A nanobody against an archaeal DUF424 family protein

The starting design is a 112-residue nanobody that meets its target, an archaeal DUF424 family protein, with all three CDRs and part of its framework.

Target: MQKEKFIAWLKQFSHPVGHTIAACDLPLLGRTLTLNSNGKEISVNAGFYGGKKVTKDELIFHLKRGDFLNLIGQEVVTTAEEIGAAHKESKVFLSSENDEEVPHVQVYKMKI

Starting nanobody: EVQLVESGGGLVQAGGSLRLSCVASGITYDLDFMAWYRQPPGNERDWVATIYGEYTFYADSVKGRFTVSRDNAKNTLYLQMNSLEPEDTATYYCWDQYNKIWGQGTLVTVSS

Folding the sequences together gives this model.
């Protein structure tokens, strides 16, 4: 019997201009990372990312339906790129305390 | 801790202009997901404008008259309000979607 494994934290928000999906890789919740471009600290804030644990299939479901995506981590960013929800050139990189590179992407899905 | 402080409100004649400021302290990322709301006297808080990364969005009632912008070096969000009308009278609040906090508000009164 195969069981789906959780890969990410996911939270969703409704607001006047659309539906936001905030997701991060499981180990990242609550951590502080540094944006490589300007050195500013980024908190993987549980209030923003820490909704529920999701499997890859559940993540894909929400990524396809969100108007805005805010994603931190290799698993969630790669998944978004694989399904075409994020362009690979749109990501920026954060650094952990151990100098591990962590991708981050913010997406607005423009209707054509 | 993140705090938002609005300023720049006041009394202005119809047709006039004001620029509101929202100074953020304790932020952990650039001001990439911020909004302005307003609460007219005796009414509920209404959405005015949102900035999300490089994109800006406006309520229909303010399009073409109001402009949201930011200066990340000063940790400040702006709302430029032109061609003000009496129905723009309200307390204006900034909102940080990432940290889910409100500012204290600044009162704008537009006289006929």

Numbering is sequential along each chain. CDR1 lies against the target's strand residues His15, Lys40, Ile42 and Gln106. CDR2 sets three aromatic rings on a patch around target Phe68 and Tyr108, while CDR3 reaches Phe13 and the helical pair Phe48 and Tyr49. All structures and binding changes here are computed, and none is confirmed by measurement. Each step mutates the parent, the best design so far.

With Y55L+Y98R, the binder is predicted to bind less tightly. In the parent, Tyr55 lies on target Tyr108 and Met110, and Tyr98 on Phe48 and Tyr49. Both rings go at once and the variant cannot be placed reliably, so neither mutation can be singled out.

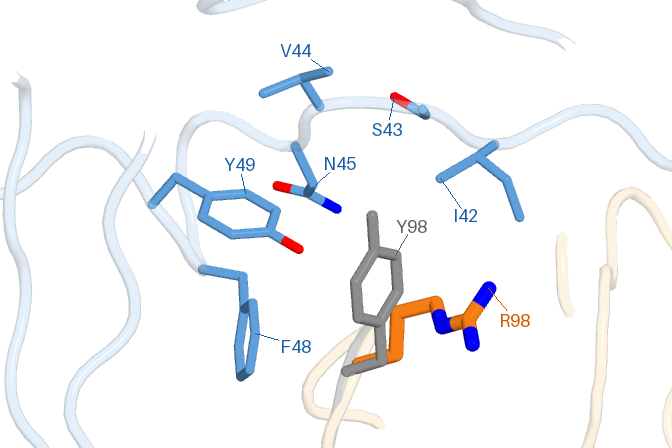
Y98R near target Ser43, Phe48 and Tyr49, overlaid on the parent's pose, with the old side chain gray, the new orange and the target blue. Dashes in these pictures mark polar contacts in a single prediction; some don't hold up in repeat predictions, and the text doesn't count them.

Y52D+Y55K probably impairs recognition, according to the model. Binder Tyr52 normally packs on target Phe68, Val107 and Tyr108 and hydrogen bonds to the Leu69 and Val107 backbone. No convincing pose emerges, plausibly because two charges suit this hydrophobic patch poorly.

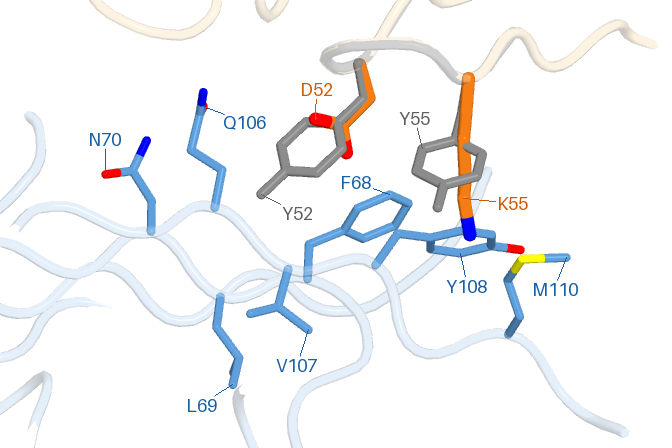
Y52D+Y55K overlaid on the parent's pose, near target Phe68, Tyr108 and Met110.

For Y29E+Y52F, predicted binding goes down. Glutamate replaces the CDR1 ring resting on target Ile42, and phenylalanine removes the hydroxyl at 52. The pose is too uncertain to separate their effects.

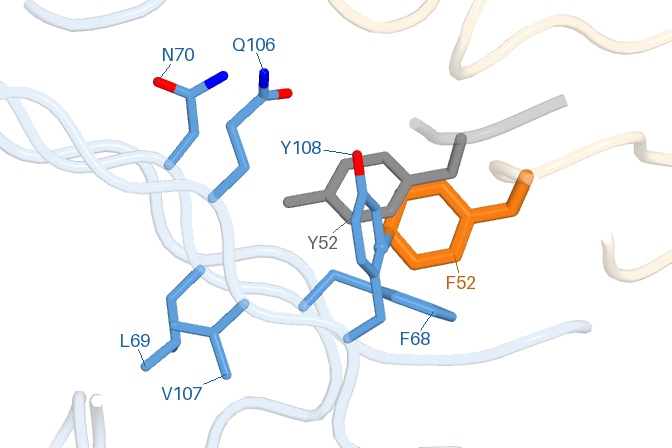
Y52F beside target Phe68, Leu69 and Val107.

D30E+F33S+Y52R is computed to be weaker than the parent, with no dependable pose. It lengthens the acid paired with target Lys40, strips the ring from target His15 and brings a charge toward Phe68. Any of these could hurt.

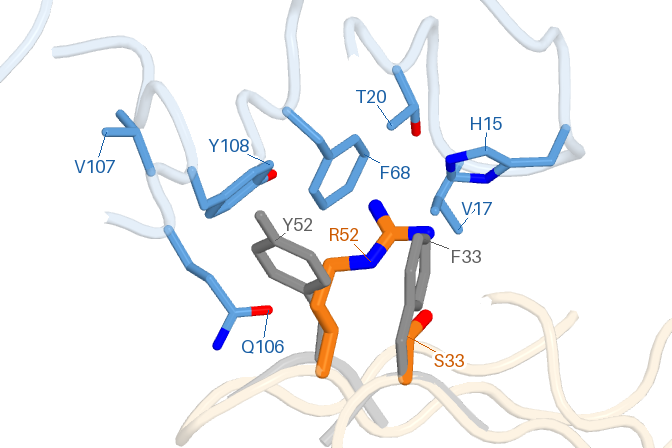
Y52R and F33S overlaid on the parent's pose, near target His15 and Phe68.

With F33L+Y52F, the modelled grip loosens. Both positions stay hydrophobic, but the binder gives up its ring against target His15 and its hydroxyl near the Val107 backbone. Its placement is again unresolved.

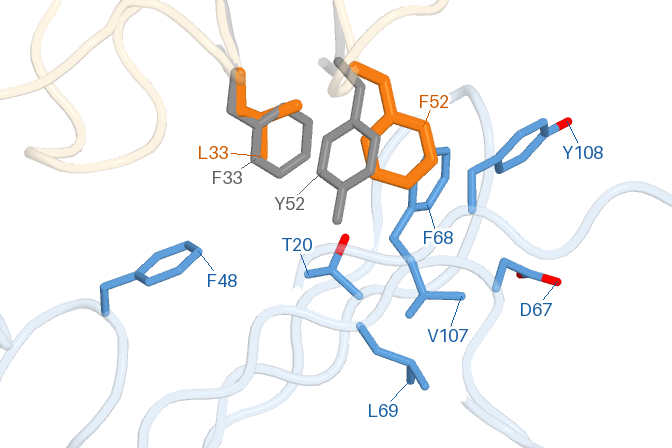
Y52F and F33L overlaid on the parent's pose, near target Thr20, Phe68 and Val107.

The model suggests Y52Q+Q97M also impairs recognition. Binder Gln97 only grazes target Phe13 and Phe48, so losing the well-packed ring at 52 is the more obvious suspect, though there is no trustworthy structure to check.

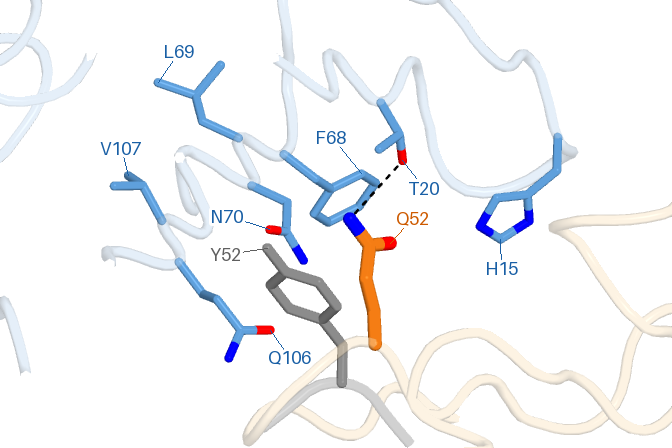
Y52Q beside target Phe68, Leu69 and Val107.

D30N+Y98W moves predicted binding downward. It removes the charge facing target Lys40 and enlarges the ring that packs on Phe48 and hydrogen bonds to the Ser43 backbone. Crowding is conceivable, but the model settles on no clear pose.

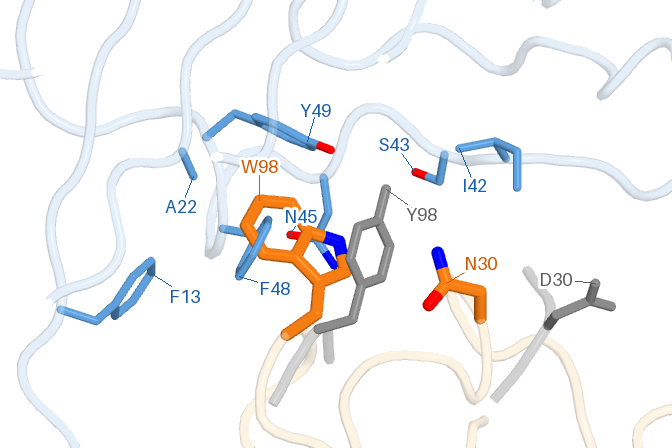
Y98W and D30N overlaid on the parent's pose, near target Ser43, Phe48 and Tyr49.

T28V+D30N+Y52W comes out weaker in the prediction. Binder Thr28 merely brushes the target strand from Lys40 to Ser43, while the other mutations remove the salt bridge and add bulk against Phe68. The variant docks ambiguously, and the starting design remains the parent.

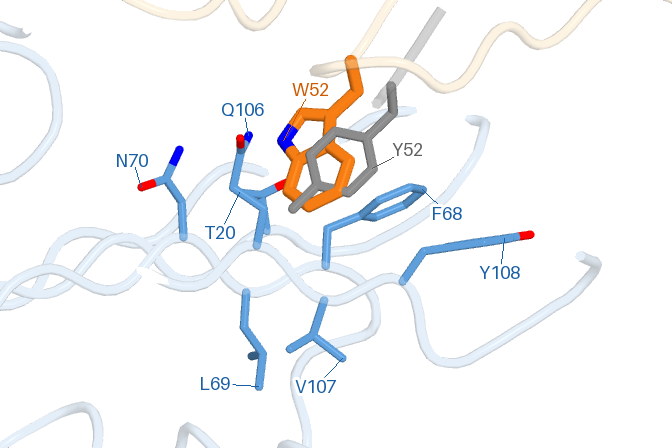
Y52W beside target Phe68, Val107 and Tyr108.

With T28I+K100Q, the binder is predicted to bind far more tightly. Lys100 in CDR3 sat close to the target's Lys11, and glutamine removes that like-charge pairing while still packing on Phe13. Hydrogen bonds to the target's Gly47 and Leu69 backbone are lost, but binder Trp95 now packs on His15 and Gln97 hydrogen bonds to Thr20. Ile28 makes only glancing contact, so relief of repulsion is the likelier explanation, although it is not isolated. Both mutations are carried forward.

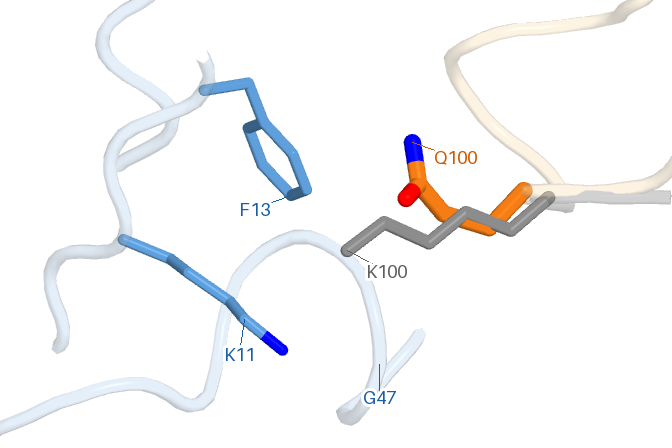
K100Q beside target Lys11, Phe13 and Gly47.

D32S+Y52F+G53N probably enhances recognition greatly, by the model's account. Ser32 keeps the hydrogen bond to target Gln106 without a charge, and Asn53 just reaches the same residue. Phe52 gives up the bond to the Val107 backbone but adds Gln106 to its packing partners. Y52F appeared earlier in weaker variants, so its value may depend on the mutations around it. All three enter the parent.

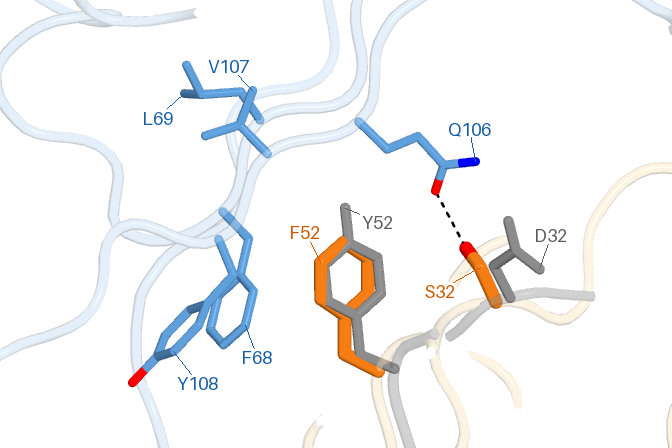
Y52F and D32S beside target Phe68, Gln106 and Tyr108.

For Y29E+F52M+Y98I, predicted binding falls steeply. Three rings disappear together, from against target Ile42, Phe68 and Phe48 respectively, and isoleucine cannot hydrogen bond to Ser43 through its side chain. No reliable pose survives to apportion the loss.

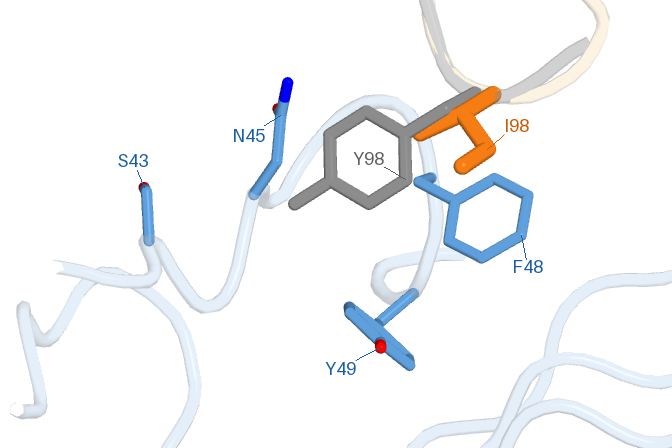
Y98I overlaid on the parent's pose, near target Ser43, Asn45 and Phe48.

F33L+E54G is computed to be weaker. Leu33 still packs on target His15 and Phe68, and position 54 has no steady contact either way. Elsewhere, binder Tyr29 trades Ser43 for His104 and Gln106, and the hydrogen bonds from Ser32 to Gln106 and framework Tyr37 to His15 disappear. The ring at 33 may help hold these neighbours in place, though glycine could also loosen CDR2.

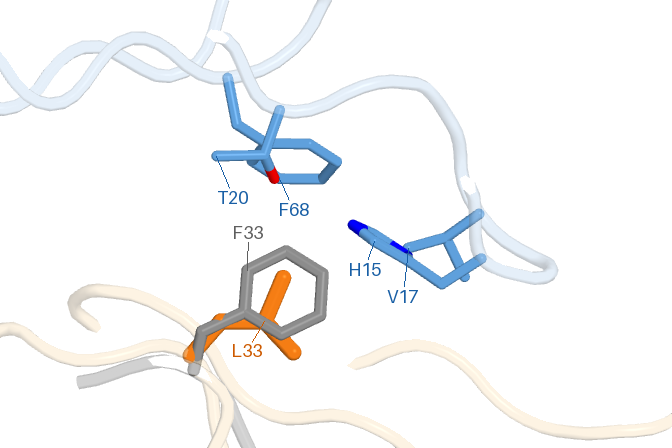
F33L beside target His15, Val17 and Phe68.

With Y29R+Y55M, the binder is expected to bind far less tightly. Arg29 touches target Ser43 but loses Ile42, and Met55 keeps Tyr108 but loses Met110. Binder Tyr37 also comes away from His15. Flexible chains seem to cover these hydrophobic residues less well than rings do.

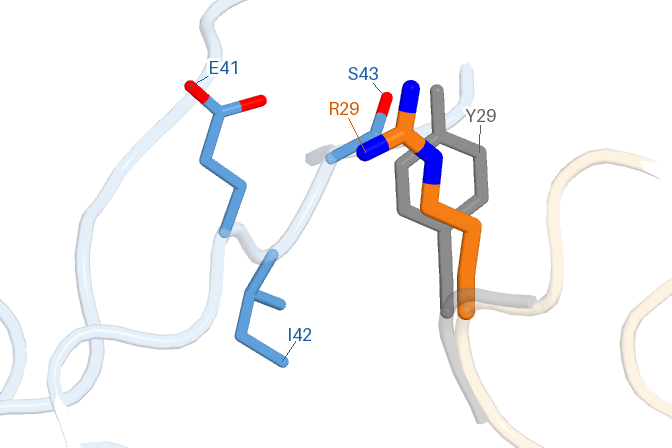
Y29R beside target Glu41, Ile42 and Ser43.

In the model, Y29I+F57I+Y98F severely impairs recognition. Ile29 makes no lasting contact, and Ile57 keeps target Val17 but lets go of Phe68 and Tyr108. Phe98 still packs on Phe48 but has no hydroxyl for the Ser43 backbone. The whole binder shifts and Ser32 loses its bond to Gln106, suggesting that hydrophobicity alone does not replace reach and hydrogen bonding.

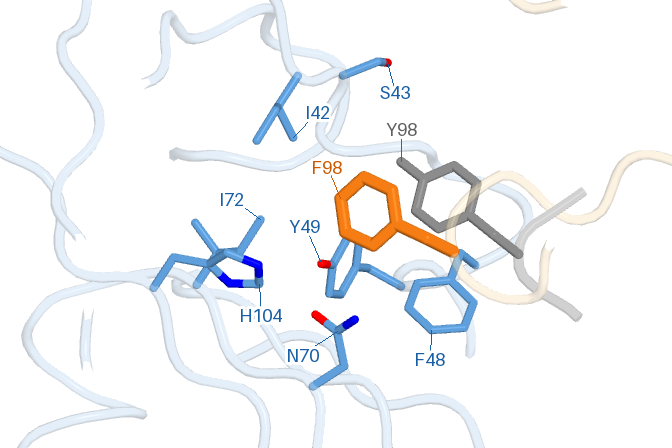
Y98F beside target Ser43, Phe48 and Asn70.

F52Y+Q97E sends predicted binding down. Tyr52 regains its bond to the target's Val107 backbone but stops packing on Gln106, while Glu97 keeps Thr20 and adds a bond to His15. As with F33L+E54G, binder Tyr29 moves toward His104, and Ser32 and Tyr37 lose their hydrogen bonds. The new bonds may simply come at the expense of existing ones.

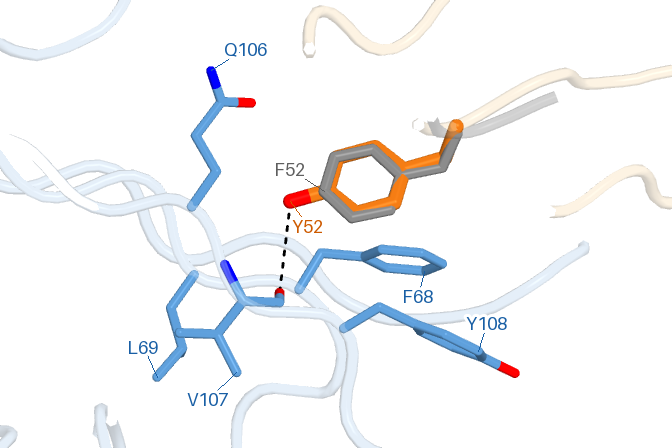
F52Y beside target Gln106, Val107 and Tyr108.

D30G+Y98K is computed to be stronger than the parent. Lys98 retains the hydrogen bond to the target's Ser43 backbone and the packing on Asn45 and Phe48, and its own backbone now bonds to Asn45. A long aliphatic stem with a donor at its tip can apparently do tyrosine's job here. Asp30, by now bonded to target Asn70, becomes a glycine that skims Gln106, and binder Tyr29 exchanges Ser43 for Leu35. The pair is kept, with the credit undivided.

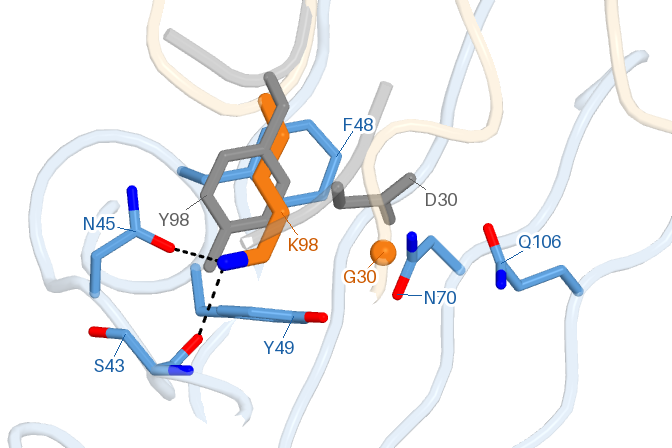
Y98K and D30G beside target Ser43, Asn45, Phe48 and Gln106.

The best design overall is therefore T28I+D30G+D32S+Y52F+G53N+Y98K+K100Q. It has a confidently modelled interface and is predicted to bind far better than the start.

Final nanobody: EVQLVESGGGLVQAGGSLRLSCVASGIIYGLSFMAWYRQPPGNERDWVATIFNEYTFYADSVKGRFTVSRDNAKNTLYLQMNSLEPEDTATYYCWDQKNQIWGQGTLVTVSS

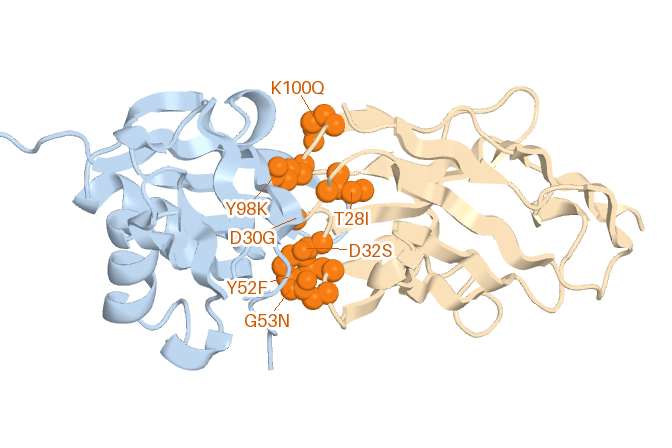
The final complex, with the target pale blue, the binder pale orange and the mutated side chains as orange spheres.

The predictions favor aromatic cover for this target's hydrophobic surface: binder Phe52, Tyr55 and Phe57 over the patch formed by Val17, Phe68, Tyr108 and Met110, and binder Tyr29 on Leu35 and Ile42. Target His15 is best surrounded by Phe33, Tyr37, Thr50 and Trp95, with the binder's Trp47 on the adjoining Pro16 and Val17.

At the polar positions, they favor a small neutral partner at 32 for target Gln106, glutamine at 97 for Thr20, and an uncharged residue at 100 near Lys11. Position 98 does best with lysine, which both packs on target Phe48 and reaches the Ser43 backbone, and an acid at 30 appears dispensable. They argue against replacing the rings at 29, 33, 52, 55 and 57 with charged or nonaromatic side chains, and against adding hydrogen bonds that displace existing ones. Since every step combines mutations, these preferences are inferences from combinations.